# Side-chain swaps in a minibinder against a Lactobacillaceae thioesterase domain-containing protein

The target is a thioesterase domain-containing protein from Lactobacillaceae.

Target sequence: MTVAKFLHLNAEILTAELVTVTLPITAQTKQPYGVVHGGINALIAEEAASLGANEALKAAGRLDEVAVGVDIQTHHLASVTQGVLEGRATPIKIGGRIQTWQVTIREMITDTETAFSTVTLTSMSRPK

Starting binder: SPKFSKKALKLLKAAVNEFKADPTPEERAKMFEKYLEKLKDDPSFEEAKAMMERLRDIINKASQ

Predicted structure:
Amino acid sequence: MTVAKFLHLNAEILTAELVTVTLPITAQTKQPYGVVHGGINALIAEEAASLGANEALKAAGRLDEVAVGVDIQTHHLASVTQGVLEGRATPIKIGGRIQTWQVTIREMITDTETAFSTVTLTSMSRPK
Amino acid sequence: SPKFSKKALKLLKAAVNEFKADPTPEERAKMFEKYLEKLKDDPSFEEAKAMMERLRDIINKASQ
Repeated sequence: MTVAKFLHLNAEILTAELVTVTLPITAQTKQPYGVVHGGINALIAEEAASLGANEALKAAGRLDEVAVGVDIQTHHLASVTQGVLEGRATPIKIGGRIQTWQVTIREMITDTETAFSTVTLTSMSRPK
Repeated sequence: SPKFSKKALKLLKAAVNEFKADPTPEERAKMFEKYLEKLKDDPSFEEAKAMMERLRDIINKASQ
């Protein structure tokens, strides 16, 4: 079982130009005092950016490669306690070896922006 | 200016919590219709309905 399956992190839009992912807020995503753990924002951002980077590799015909995260910076902007988180990933730059993506994370019901992230990824040969 | 009325926002939050309580798909469909009836005269009805449909579908997928 992957972390994405465990947390029900699912892609809604999946292209090389835009990825959206959703994550329902549950007890597993919260601190003991009831707000969503800030690390969940970073996890959403890395997943959304990785999915987009892999779509970009596929669009370039690089089917034997995968994107691997190199660096992530997450700015935590607001706390939420309920609802559904949505990450929206768009490319900043898609280079030959390095891709840079930006991700906004929002709570869908209130439209509260919980975080903004940048993610840097490299390509590598698909593991066997 | 908020997208949803205060009533609609409250009902959307309540609906999400009920959908997550792991009902059967049939129970979730009945919950959905209950919340739509409570929203029917709300000035944000169309926006609230569209959001509730999205939330239902997301939670249905998460339950699979």

All structures and outcomes here are computed predictions, and nothing has been measured at the bench.

## Design 1: R54Y

R54Y, in the binder's third helix, underperforms the starting design by a wide margin in silico. The original Arg54 forms a salt bridge with target Glu86, whereas the tyrosine variant cannot be placed reliably on the target. Tyrosine has no positive charge, so losing that pairing is a likely cause. The starting design remains the reference, the best so far and the one on which the next swap is made.

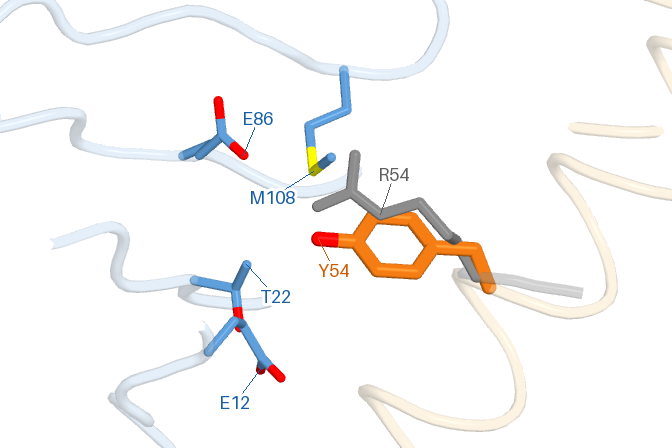
R54Y, with the old side chain in gray, the new one in orange, and target Glu12, Thr22, Glu86 and Met108 in blue. Here and below, any dashes link polar atoms that lie close in one sampled model; some don't hold up in repeat predictions, and the text doesn't count them.

## Design 2: I58F

With I58F, one turn further along helix 3, predicted binding is much weaker. Binder Ile58 rests against target Thr22, Val84 and Met108, and no dependable binding arrangement emerges with phenylalanine. Both residues are hydrophobic, which suggests that the rigid ring is the wrong size or shape for this patch. Ile58 stays.

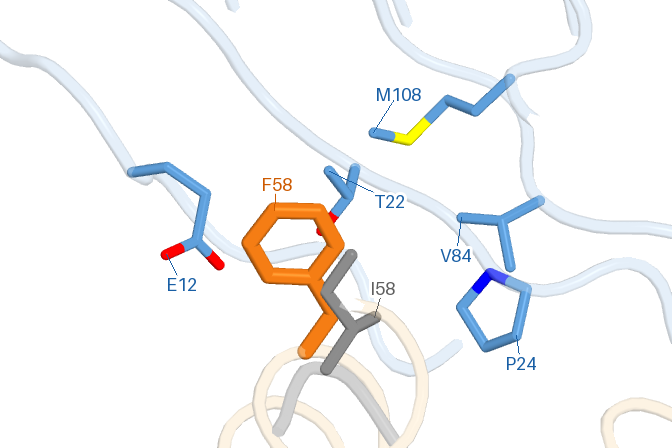
I58F among target residues including Thr22, Val84 and Met108.

## Design 3: A62L

A62L, near the end of helix 3, leaves predicted binding essentially unchanged. Binder Ala62 lies against target His8 and hydrogen-bonds to it through the backbone. Leucine still touches His8 and reaches target Pro24, but the hydrogen bond disappears, as does the contact between binder Lys61 and target Asn10. Gains and losses may cancel, and the swap is not kept.

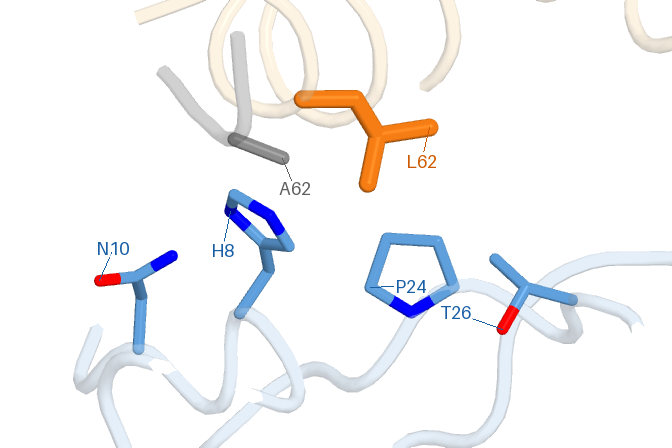
A62L beside target His8, Asn10, Pro24 and Thr26.

## Design 4: K13Q

K13Q, in helix 1, outperforms the reference in silico. Glutamine sits against target Gln82 and Ile109 just as lysine does, so the contacts do not explain the gain. One possibility is that a neutral amide is easier than a charged amine to hold beside the hydrophobic isoleucine. This design becomes the reference, and Gln13 carries forward.

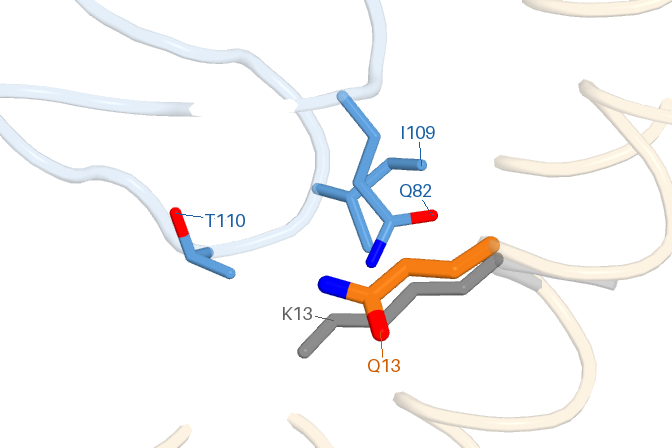
K13Q with target Gln82, Ile109 and Thr110.

## Design 5: L55E

Predicted binding is far weaker after L55E in helix 3. Binder Leu55 covers target Val84 and Ile109, while the glutamate variant finds no trustworthy placement. Pressing a carboxylate onto these nonpolar side chains would probably strip away its water without supplying a polar partner. The reference keeps leucine.

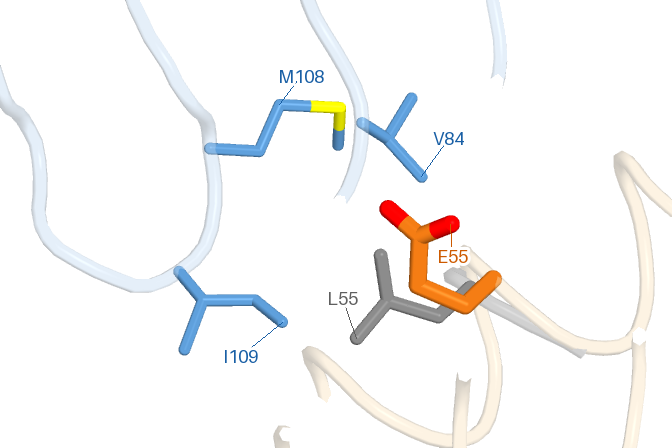
L55E laid onto the reference pose, with target Val84, Met108 and Ile109.

## Design 6: V16A

The helix 1 swap V16A performs on a par with the reference in silico. Binder Val16 leans on target Ile109, which the shorter alanine only grazes. Meanwhile, binder Gln13 gains a hydrogen bond to target Gln82, perhaps offsetting the reduced packing. The swap is set aside.

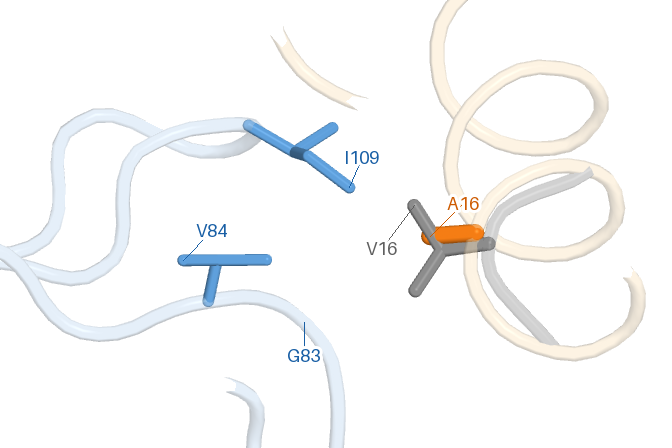
V16A near target Gly83, Val84 and Ile109.

## Design 7: P23K

P23K, in a binder loop, makes no appreciable difference to predicted binding. Neither proline nor lysine has a lasting contact with the target, which is probably why such a large change in chemistry matters so little. The reference stands.

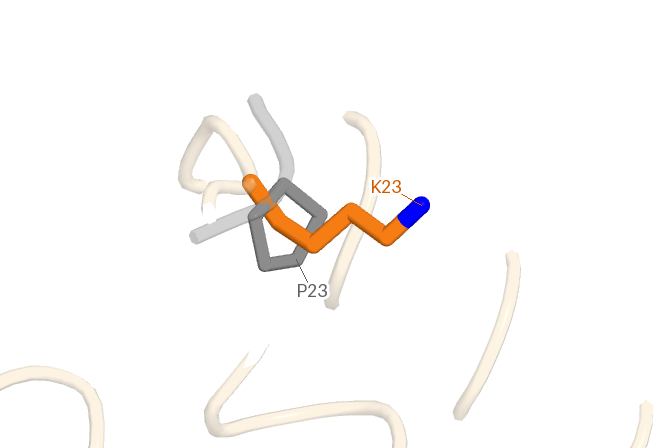
P23K, with no target residue close enough to draw.

## Design 8: L55P

The L55P design underperforms severely in silico. Where binder Leu55 meets target Val84 and Ile109 in the reference, proline yields no reliable complex. It lacks the backbone NH that a helix uses for hydrogen bonding, so it may distort helix 3 as well as shorten the hydrophobic reach. Leu55 is retained.

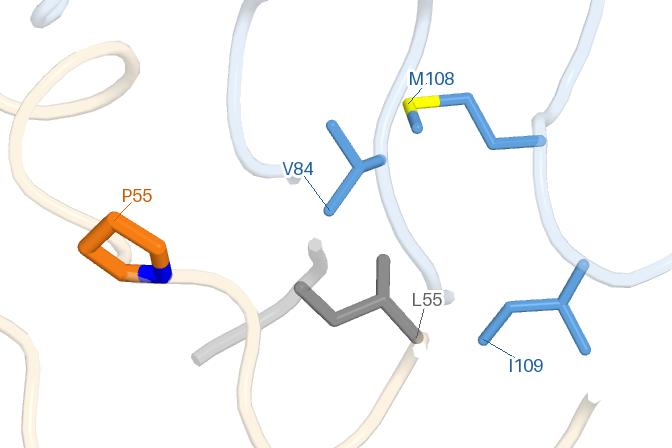
L55P superimposed on the reference pose, beside target Val84, Met108 and Ile109.

## Design 9: L12I

Predicted binding holds about level with L12I in helix 1. Either isomer lies against target Ile109. Elsewhere, binder Leu55 picks up target Met108 as binder Met51 loses it, and binder Ile59 gives up its contact with target Pro24. The site seems to tolerate different branching at the same size, but the swap is not adopted.

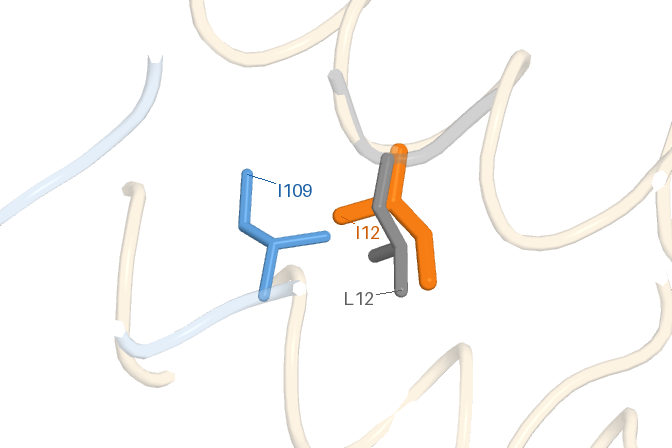
L12I next to target Ile109.

## Design 10: F4L

F4L, in the loop near the binder's N-terminus, gives weaker predicted binding. Phenylalanine and leucine both merely brush target Ile109. The losses appear in helix 3, where binder Met51 parts from target Met108 and binder Ile59 from target Pro24. Those same contacts go in L12I without a penalty, so they do not settle the cause, although the ring may help support the binder's own fold. Phe4 stays.

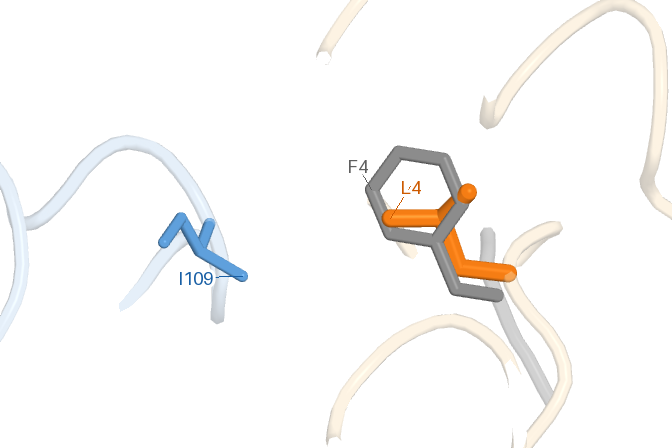
F4L shown with target Ile109.

## Design 11: L12W

L12W underperforms the reference heavily in silico. Binder Leu12 nestles against target Ile109, but the tryptophan variant has no credible docked position. Since isoleucine is tolerated here, the bulk of the indole is the likely problem. The swap is dropped.

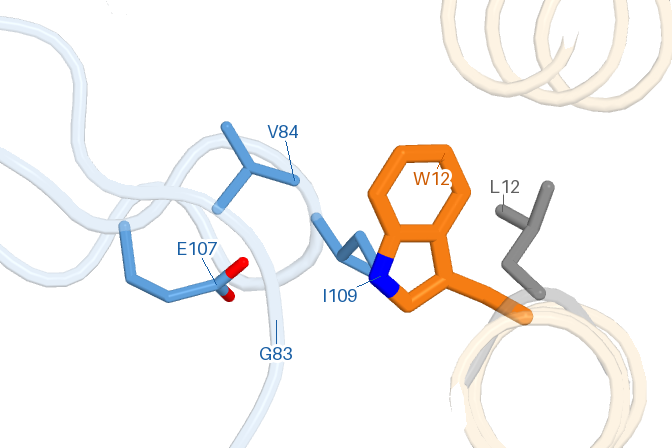
L12W laid onto the reference pose, with target Gly83, Val84, Glu107 and Ile109.

## Design 12: L55M

With L55M, the design roughly matches the reference in silico. Methionine preserves leucine's contacts with target Val84 and Ile109 and extends to Met108. Binder Ala62 gains target Pro24, while binder Met51 and Ile59 lose target Met108 and Pro24, respectively. A flexible nonpolar chain appears to be an adequate substitute with no net advantage, so leucine remains.

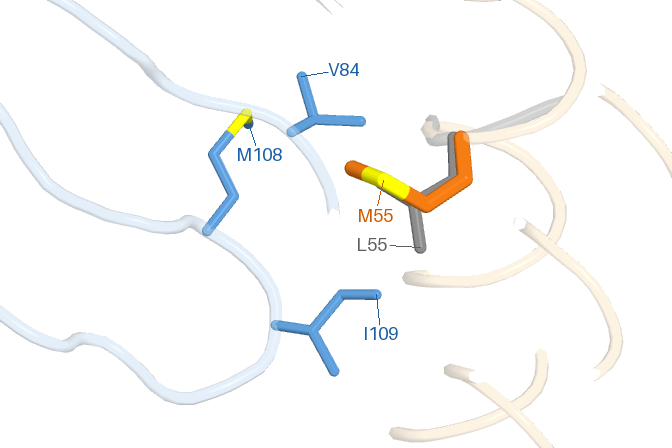
L55M alongside target Val84, Met108 and Ile109.

## Design 13: L55F

L55F makes predicted binding much weaker. Like methionine, phenylalanine keeps target Val84 and Ile109 and adds Met108, and binder Lys20 also comes to rest on target Ile25. These contacts do not account for the drop. Taken with glutamate, proline and methionine, the result suggests that position 55 needs a nonpolar, helix-friendly side chain more adaptable than an aromatic ring. The reference is unchanged.

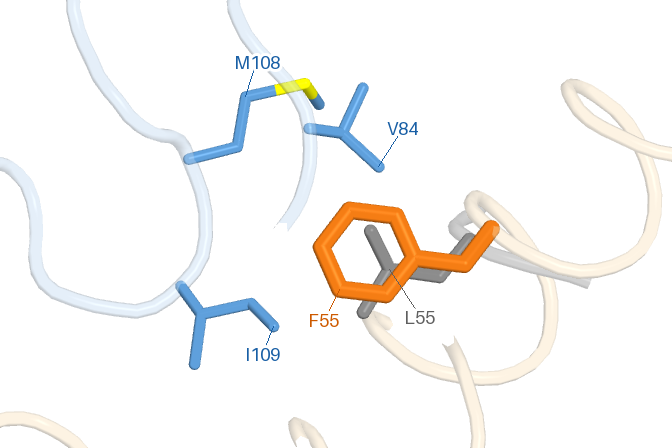
L55F with target Val84, Met108 and Ile109.

## Design 14: I59K

In silico, the helix 3 swap I59K greatly underperforms. Binder Ile59 touches target Pro24, whereas Lys59 makes a backbone hydrogen bond to target Glu12 in a shifted pose. Binder Phe4 now settles on target Ile109, and binder Gln13 leaves Ile109 to hydrogen-bond with the backbone of target Ile25 and Gly83. Hydrogen bonds from binder Asn17 to target Gln82 and from binder Lys20 to the target Ile25 backbone are lost. A charge at this nonpolar contact plausibly pushes the binder into a poorer arrangement. Ile59 is kept.

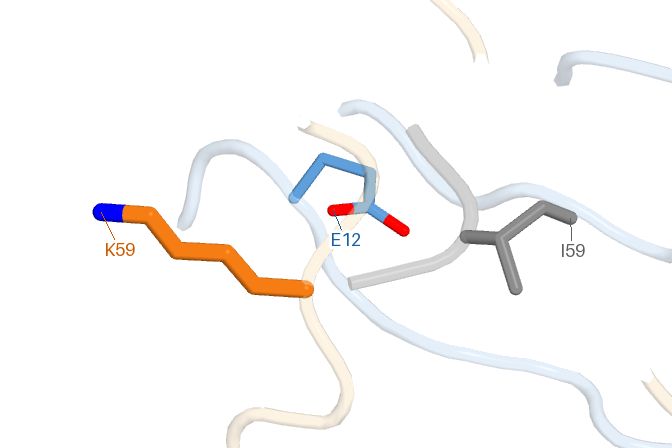
I59K near target Glu12, with the old binder laid onto the new pose.

## Design 15: V16N

V16N leaves predicted binding about where it was. Asparagine maintains valine's contact with target Ile109, and binder Arg54 gains a salt bridge to target Glu12. Together with V16A, this suggests that position 16 does not depend on valine's hydrophobic branch. The swap is not carried forward.

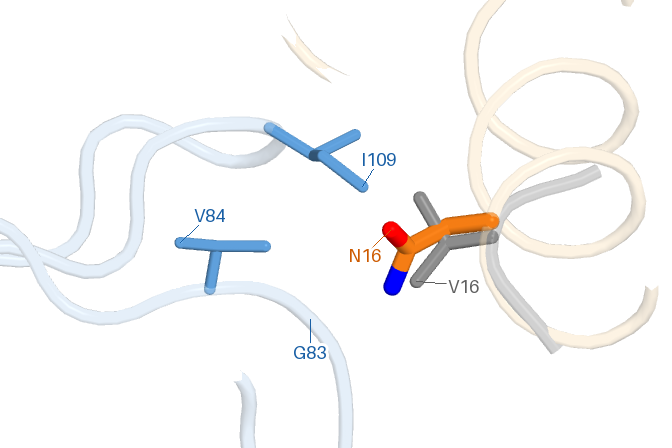
V16N beside target Gly83, Val84 and Ile109.

## Design 16: K20L

Predicted binding is stronger with K20L in helix 1. Binder Lys20 hydrogen-bonds to the backbone of target Ile25 and Gly83, while leucine only skims target Pro24, Ile25 and Thr26. Binder Ile59 also loses target Pro24, so the contacts offer no clear reason for the gain. Lysine's hydrogen bonds may not repay the cost of partly removing its charge from water, or leucine may steady the helix. This design becomes the reference.

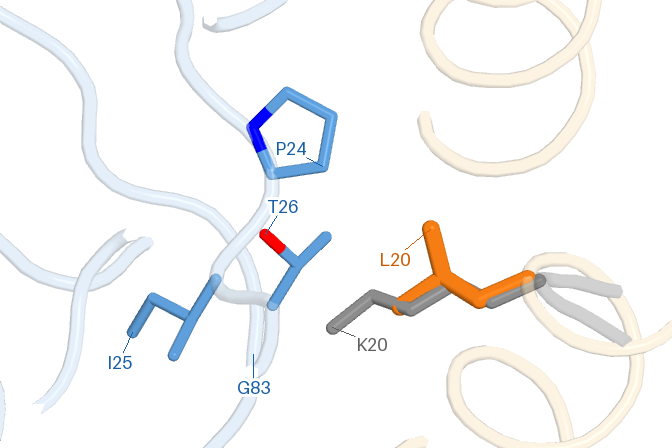
K20L with target Pro24, Ile25, Thr26 and Gly83.

## K13Q and K20L together

The best design overall carries K13Q and K20L. It far outperforms the start in silico, and its interface is predicted with confidence.

Final binder: SPKFSKKALKLLQAAVNEFLADPTPEERAKMFEKYLEKLKDDPSFEEAKAMMERLRDIINKASQ

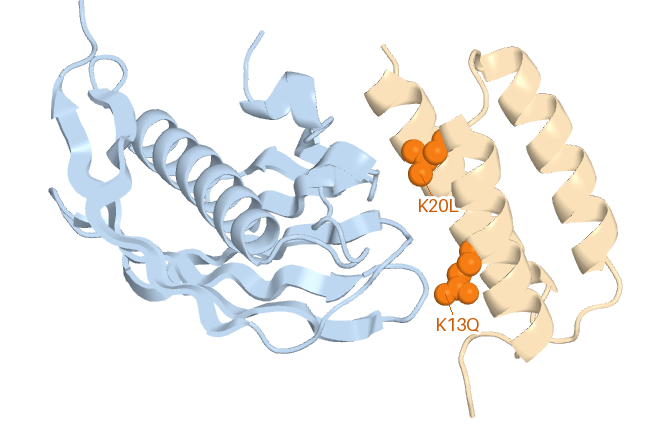
The final complex, with the target in pale blue, the binder in pale orange, and the K13Q and K20L side chains as orange spheres.

## What this target wants from a binder

The predictions favor two helices covering the target's hydrophobic Val84, Met108 and Ile109. From binder helix 1, Leu12, Gln13 and Val16 gather around target Ile109, with binder Leu9 on neighboring Thr110. From helix 3, Leu55 covers target Val84 and Ile109, Met51 meets target Met108, and Ile58 spans target Thr22 and Met108. Medium-sized, nonaromatic hydrophobic side chains fare best in this core: leucine or isoleucine at binder position 12, leucine or methionine at 55, and isoleucine at 58.

Around the core, the predictions favor keeping binder Arg54 opposite target Glu86. Binder Asn17, Lys61 and Ala62 add modelled hydrogen bonds to target Gln82, the Ala11 backbone and His8, respectively, though Asn17 and Lys61 are never swapped and position 62 also accepts leucine. Glutamine at binder position 13 and leucine at 20 are each preferred to lysine. Position 16 tolerates alanine or asparagine, and loop position 23 tolerates lysine.

The predictions argue against the aromatic swaps tried at binder positions 12, 54, 55 and 58, glutamate or proline at 55, lysine at 59, and leucine in place of Phe4. Added contacts alone are a poor guide, since predicted binding falls sharply when L55F gains them and rises when K20L gives up hydrogen bonds.